# Shaping a nanobody against enamine/imine deaminase

The target is an enamine/imine deaminase, an enzyme that hydrolyzes reactive intermediates of amino acid metabolism. The site spans two helical stretches and their adjoining loops, where exposed alanines lie among charged side chains.

The binder is a 112-residue nanobody. All structures and outcomes here are computational predictions, with no experimental check behind them.

Target sequence: MSRTLSTENAPAAIGPYVQGVDLGSMIITSGQIPVDPKTGDVPEDVAAQARQSLENVKAIVESAGLKVGDIVKTTVFVKDLNDFATVNAAYEAFFTEHKATFPARSCVEVARLPKDVKIEIEAIAVRR

Starting nanobody: EVQLVESGGGLVQAGGSLRLSCVASGITSNLDFMAWYRQPPGNERDWVATILDGYLYYADSVKGRFTVSRDNAKNTLYLQMNSLEPEDTATYYCWDYLRKIWGQGTLVTVSS

A model of the two together, with the target as the first chain:
Amino acid sequence: MSRTLSTENAPAAIGPYVQGVDLGSMIITSGQIPVDPKTGDVPEDVAAQARQSLENVKAIVESAGLKVGDIVKTTVFVKDLNDFATVNAAYEAFFTEHKATFPARSCVEVARLPKDVKIEIEAIAVRR
Amino acid sequence: EVQLVESGGGLVQAGGSLRLSCVASGITSNLDFMAWYRQPPGNERDWVATILDGYLYYADSVKGRFTVSRDNAKNTLYLQMNSLEPEDTATYYCWDYLRKIWGQGTLVTVSS
Repeated sequence: MSRTLSTENAPAAIGPYVQGVDLGSMIITSGQIPVDPKTGDVPEDVAAQARQSLENVKAIVESAGLKVGDIVKTTVFVKDLNDFATVNAAYEAFFTEHKATFPARSCVEVARLPKDVKIEIEAIAVRR
Repeated sequence: EVQLVESGGGLVQAGGSLRLSCVASGITSNLDFMAWYRQPPGNERDWVATILDGYLYYADSVKGRFTVSRDNAKNTLYLQMNSLEPEDTATYYCWDYLRKIWGQGTLVTVSS
């Protein structure tokens, strides 16, 4: 039996989706664009956007009682793969700061993202 | 060869201030993706602060007391530490996320 995840510490779902679902043994987050849940703003630079998307993913994972270290898979959607080194630096910093091992990852370039952001990240975490 | 050398550590009384420096040599680009970590005696290395392309992030334990800055012309990253507490006692390291290198560390001791 699955349940819906909802937290004020990530952007509210503004369409026909939920922030995440908890399947018991694992949770799946929606794709997180880099909207600050408190202000509604999107940072200009891709490094700050990568960080905000990861913070939003973290908030959803934590709402299920899990932690960053429980994330086992991410999918990173970028507008421009020329930003890959910058995205990697922010991504590495995030997991390292939380003393987390790196999850499995896909990173792909996309034609366009909601609100014309530069990055969107989704995650799968497991309950141990 | 790229190296990071920290300096500015020492003995300071609680409530005092120190400014640490991390000088990078042999680099060809700015210090855009850097961090400060610290290792308290007998403990693991803990995250202190990060700079990502000008954006600053701080561990909760140091927010409001520590400030990161950089001087790209001098290839130097700084950590200004104010209102120091005995729990801030540690060896402080800088880390370069792009080049995957640590500095050798500088010891900060905060006495009560």

Residues are numbered sequentially along each chain, not by an antibody scheme. Every substitution is in the nanobody, and each variant is compared with its parent, the best design up to that point.

## CDR1 and CDR2 against the helices

What happens when phenylalanine 33 goes to arginine and threonine 50 to tryptophan? The pair is computed to be strongly unfavorable. In the parent, Phe33 in CDR1 rests on the target's Thr86 and Ala89, while Thr50 in CDR2 hydrogen bonds to the target's Glu97. The variant has no reliable pose. Either a charge on the alanine surface or added bulk at position 50 could be responsible.

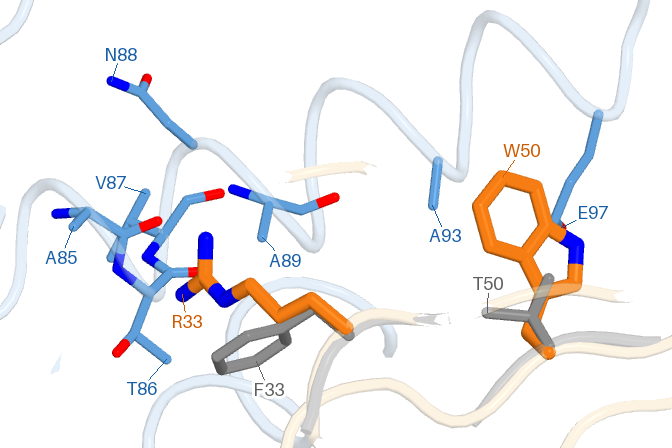
Arg33 and Trp50 overlaid on the parent's pose near target Thr86, Ala89 and Glu97, with old side chains gray, new ones orange and target residues blue. Here and below, any dashes link polar atoms that lie close in one sampled model; the text follows the consensus of the predictions, so the two can differ.

How does threonine 50 to arginine fare on its own? It is predicted to be highly deleterious. Arginine could in principle pair with the target's Glu97, but the model cannot place this variant with confidence. There may be too little room where the short threonine makes its hydrogen bond.

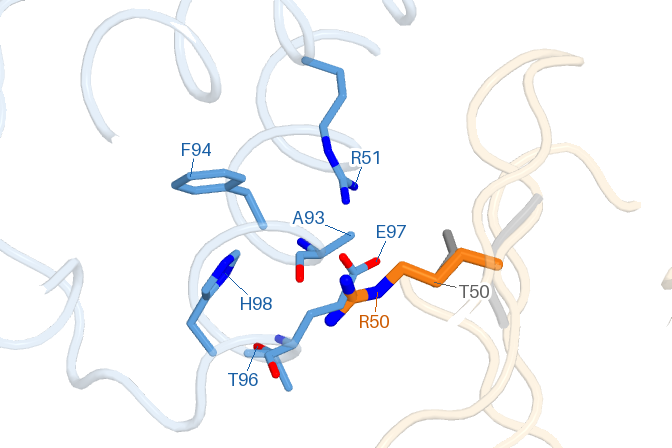
Threonine 50 to arginine, overlaid on the parent's pose near target Arg51 and Glu97.

What about tyrosine 57 to glutamine, further along CDR2? This is computed to be very unfavorable. The parent's ring lies against the target's Arg51, and without it no dependable pose emerges. Aromatic faces pack well on arginine, which a flexible amide probably cannot match.

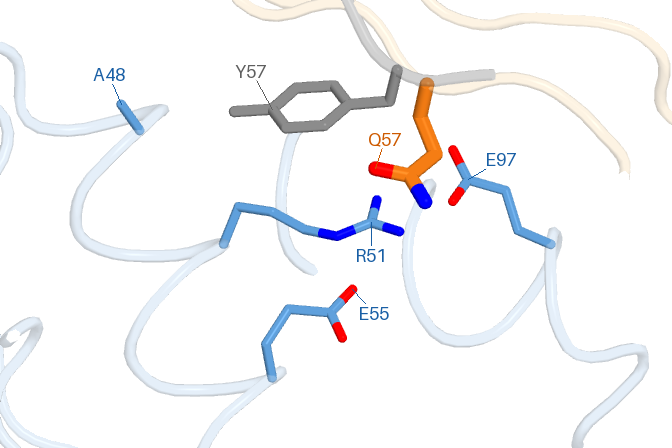
Tyrosine 57 to glutamine, with target Ala48, Arg51 and Glu55.

What comes of leucine 52 to glutamine together with tyrosine 97 to leucine? The combination is predicted to be strongly deleterious. In the parent, Leu52 covers the target's Ala90, and Tyr97 in CDR3 lies across the target's Glu92 and Ala93. Both packing side chains change and the pose becomes uncertain, so neither can be singled out.

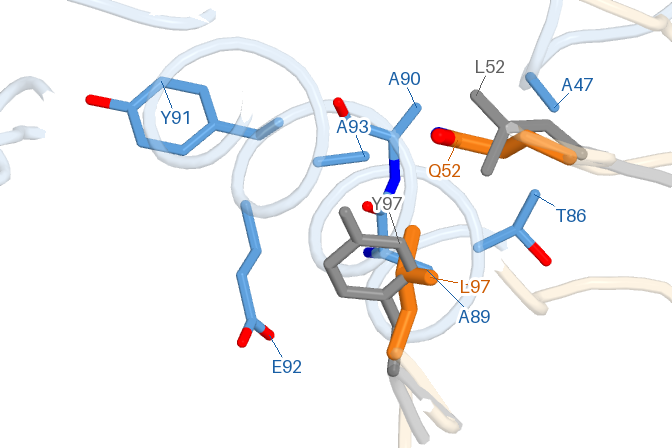
Gln52 and Leu97 overlaid on the parent's pose near target Ala90, Glu92 and Ala93.

## The edge around target Asp45

What does tyrosine 55 to isoleucine do? It is computed to be unfavorable. Tyr55 in CDR2 sits against the target's Asp45 and Ala48, whereas the isoleucine variant finds no convincing placement. A branched hydrocarbon likely suits this partly polar edge less well than a flat ring with a hydroxyl.

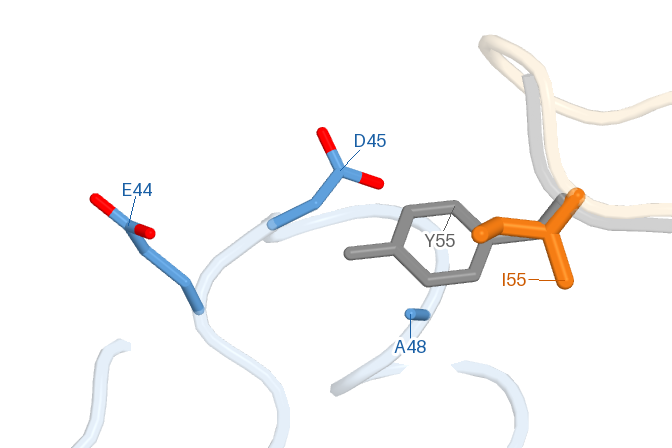
Tyrosine 55 to isoleucine, with target Glu44, Asp45 and Ala48.

And phenylalanine 33 to methionine with aspartate 53 to glutamate? Together they are predicted to be beneficial, and this variant becomes the parent. Flexible Met33 keeps the contacts with the target's Thr86 and Ala89 and adds Ala90. Glu53 still puts a negative charge near the target's Asp45, but now packs against that residue and Ala47.

Neighbors adjust too. The binder's Tyr55 gains the target's Pro43 and a hydrogen bond to its Glu44 backbone. The binder's Leu52 shifts from target Ala90 to Arg51, and its Tyr97 leaves target Glu92. The gain may come from this broader resettling, and cannot be assigned to one substitution.

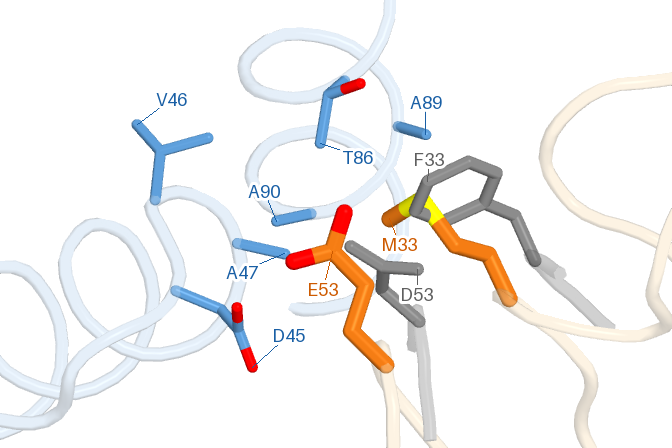
Phenylalanine 33 to methionine and aspartate 53 to glutamate, with target Asp45, Ala47, Thr86, Ala89 and Ala90.

## CDR3 and the aromatic residues of CDR2

What follows from threonine 50 to serine plus tyrosine 97 to phenylalanine? The outcome is computed to be strongly unfavorable. In this parent, both original side chains hydrogen bond to the target's Glu97. Phenylalanine lacks the hydroxyl for one bond, and serine lacks a methyl group that may steady the other. No trustworthy pose remains.

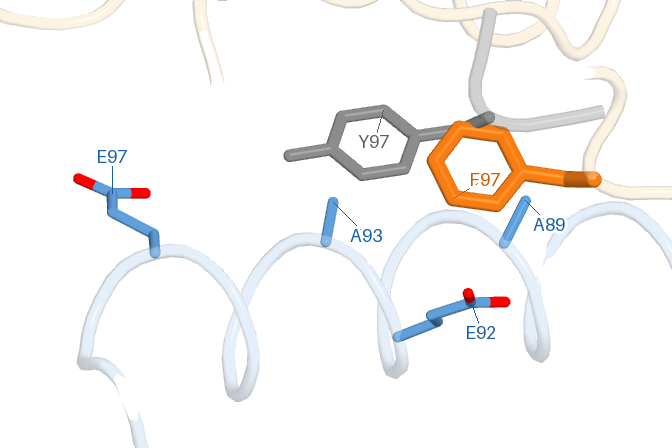
The tyrosine 97 to phenylalanine substitution, with target Ala89, Glu92, Ala93 and Glu97.

How do tyrosine 55 to aspartate and tyrosine 97 to tryptophan work together? They are predicted to be highly deleterious. The binder's Asp55 keeps the target's Ala48, but loses Pro43 and the backbone hydrogen bond and brings a like charge close to Asp45. Trp97 spreads over the target's Glu92, Ala93 and Thr96, yet gives up the bond to Glu97. Wider packing apparently does not offset the lost bonds and added repulsion.

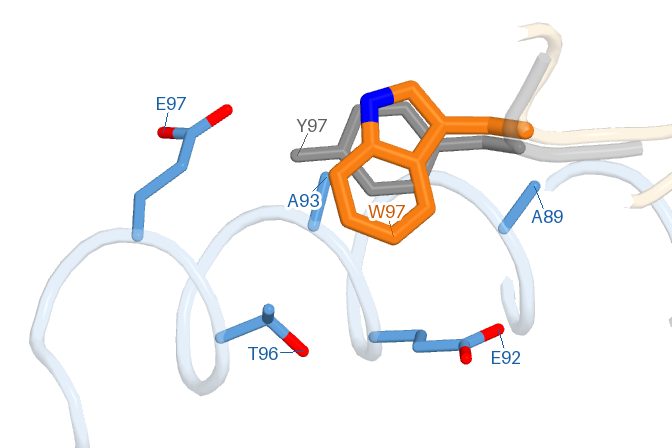
The tyrosine 97 to tryptophan substitution, with target Glu92, Ala93, Thr96 and Glu97.

What if tyrosine 57 goes to phenylalanine and lysine 100 to glutamate? This pair is computed to be very unfavorable. The parent's Lys100, in CDR3, forms a salt bridge with the target's Glu92, and the variant cannot be placed reliably. Charge reversal is the likelier cause, since Phe57 retains a ring for the target's Arg51, but the two effects are not separated.

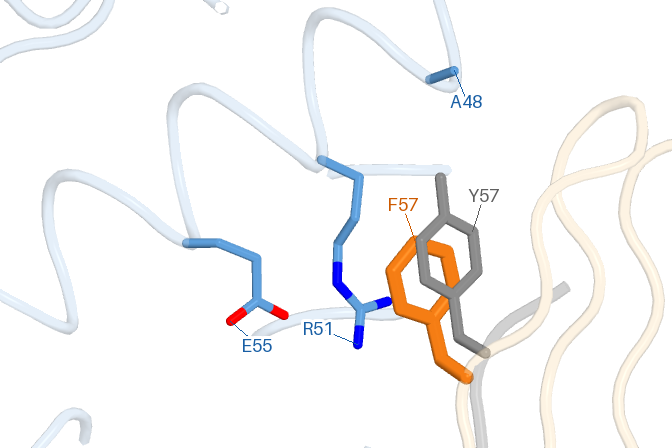
The tyrosine 57 to phenylalanine substitution, with target Ala48, Arg51 and Glu55.

What does tyrosine 97 to phenylalanine do alone? It is predicted to be deleterious. The ring stays on the target's Ala93 and adds Ala89, but the hydrogen bond to Glu97 disappears, and the binder's Leu52 slips from target Arg51 back to Ala90. The polar tip seems to matter. The setback is smaller than when Ser50 accompanied it, suggesting that serine carried its own cost.

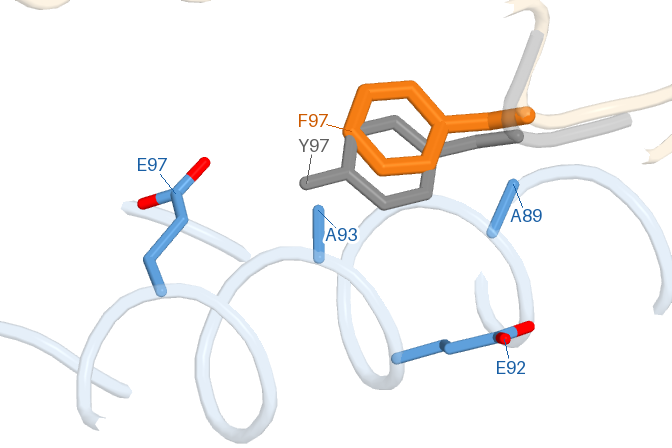
Tyrosine 97 to phenylalanine, with target Ala89, Ala93 and Glu97.

What is the effect of tyrosine 57 to tryptophan? It is computed to be favorable, and Trp57 is carried forward. Where tyrosine touched only the target's Arg51, the larger indole also reaches Ala48 and Glu55, spanning about two helical turns. Together with the glutamine result, this suggests that the spot rewards a broad aromatic surface.

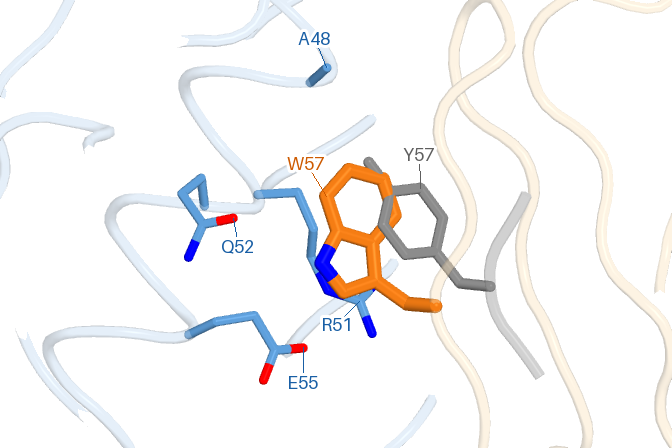
Tyrosine 57 to tryptophan, with target Ala48, Arg51, Gln52 and Glu55.

## The acidic stretch from target Glu92 to Glu97

How is lysine 100 to arginine received? The swap is predicted to be deleterious. The salt bridge to the target's Glu92 survives, but the binder's framework Glu44 loses its own bridge to target Lys99, and the binder's Tyr97 stops packing on target Glu97. The bulkier charged group may nudge the nanobody away from those contacts.

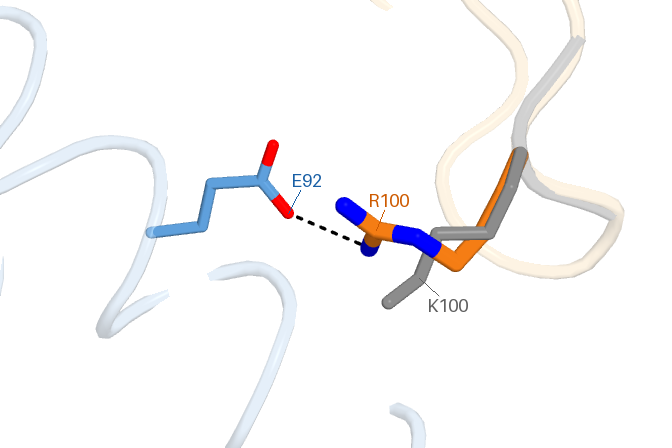
Lysine 100 to arginine beside target Glu92, with the parent overlaid on the new pose.

What about threonine 50 to histidine? This is computed to be strongly unfavorable. Histidine can donate a hydrogen bond, as threonine does to the target's Glu97, but the variant yields no credible pose. As with arginine and tryptophan here, the side chain may simply be too large.

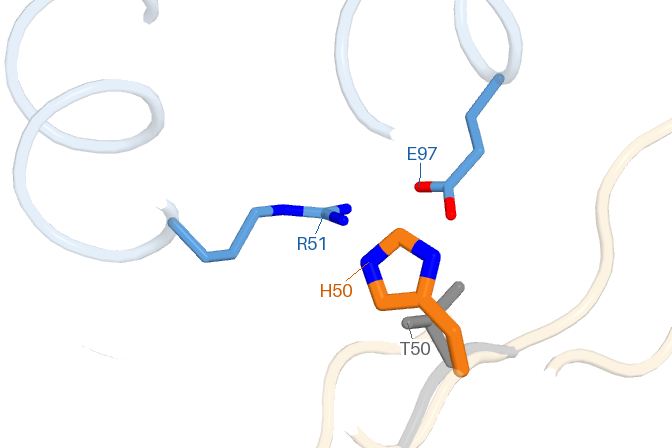
Threonine 50 to histidine, overlaid on the parent's pose near target Arg51 and Glu97.

What happens with methionine 33 to phenylalanine and lysine 100 to arginine? The two are predicted to be highly deleterious. Met33 touches the target's Ala47, Ala89 and Ala90 in this parent, while Phe33 meets only Thr86 and Ala89. Arg100 again keeps its bridge to target Glu92 as the framework bridge from Glu44 breaks, and the binder's Leu52 moves off target Arg51. The drop exceeds that for Arg100 alone, which suggests methionine fits better in this setting.

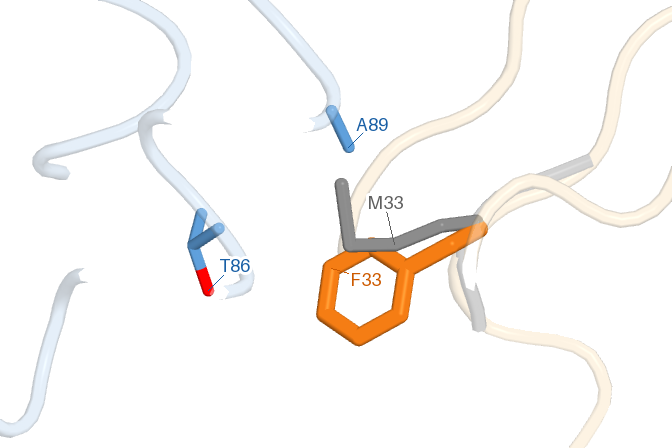
The methionine 33 to phenylalanine substitution near target Thr86 and Ala89, with the parent overlaid on the new pose.

## Across the site, from target Asp45 to Ala89

How does glutamate 53 to aspartate combine with tyrosine 97 to arginine? The result is computed to be very unfavorable. The parent's Glu53 packs on the target's Asp45, and its Tyr97 lies on target Ala93 while bonding to Glu97. Arginine might seem suited to these acidic surroundings, but the pose is too uncertain for contacts to explain the result.

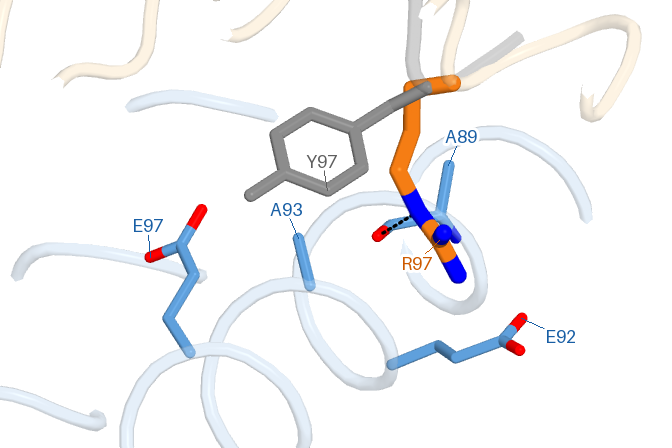
The tyrosine 97 to arginine substitution, with target Glu92, Ala93 and Glu97.

And leucine 52 to phenylalanine with tyrosine 55 to glutamine? This variant is predicted to be strongly deleterious. Phe52 keeps the target's Ala47 and Arg51 and adds Ala48 and Ala90. Gln55 still touches the target's Pro43 and Ala48, but loses the hydrogen bond to its Glu44 backbone. That loss, or crowding by the new ring, may outweigh the extra packing.

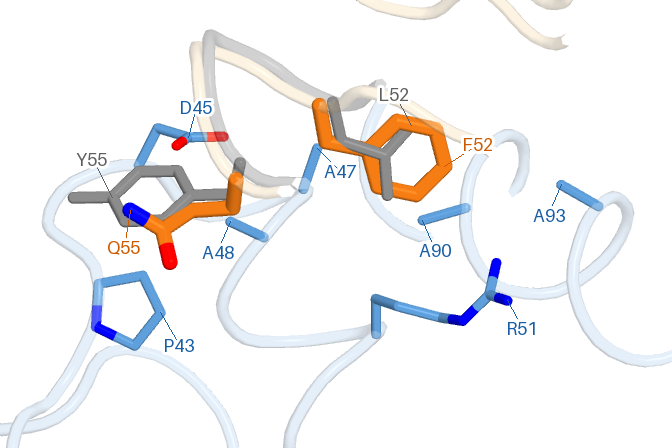
Leucine 52 to phenylalanine and tyrosine 55 to glutamine, with target Pro43, Ala47, Ala48, Arg51 and Ala90.

What do glutamate 53 to asparagine and tyrosine 97 to asparagine bring? The pair is computed to be favorable, and both are kept. Neutral Asn53 replaces a like-charge encounter with a hydrogen bond to the target's Asp45. Asn97 gives up tyrosine's contacts with target Ala93 and Glu97 and instead bonds to the backbone of Ala89. The binder's Met33 and Leu52 lose some alanine packing. Better polar matching plausibly explains the gain, though neither asparagine is tested alone.

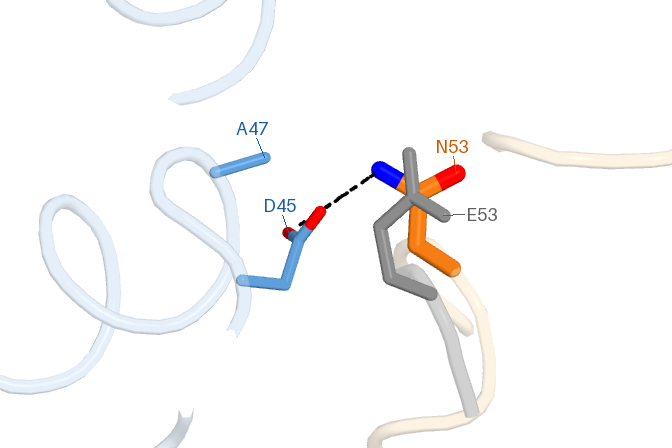
The glutamate 53 to asparagine substitution, with target Asp45 and Ala47.

## The whole interface

That last variant is the best overall, carrying Met33, Asn53, Trp57 and Asn97. It is computed to be far more favorable than the starting nanobody, and its interface is predicted with confidence.

Final nanobody: EVQLVESGGGLVQAGGSLRLSCVASGITSNLDMMAWYRQPPGNERDWVATILNGYLWYADSVKGRFTVSRDNAKNTLYLQMNSLEPEDTATYYCWDNLRKIWGQGTLVTVSS

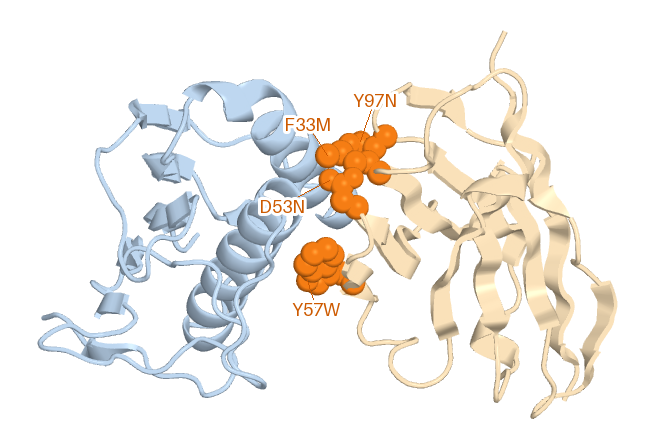
The final complex, with the target pale blue, the nanobody pale orange and side chains that differ from the start as orange spheres.

So what does this target want from a binder? On the first helix, the predictions favor a large aromatic at binder position 57 over target Ala48, Arg51 and Glu55, with Leu52 beside it. At the neighboring loop they favor Tyr55, which both packs and bonds to the backbone. A neutral hydrogen-bond donor at 53 appears to suit the target's Asp45, though that evidence comes from a paired change.

On the second helix, they favor flexible Met33 against target Ala89, small Thr50 bonding to target Glu97, a hydrogen-bonding side chain such as asparagine or tyrosine at 97, and Lys100 opposite target Glu92. The framework contributes too: binder Glu44, Arg45 and Asp46 engage target Lys99, while Trp47 holds target Glu97.

The predictions argue against bulk at binder position 50, losing the ring at 55 or 57, replacing the lysine at 100, and probably acidic residues facing the target's Asp45 or Glu92. They also caution against trading a hydrogen bond for packing alone.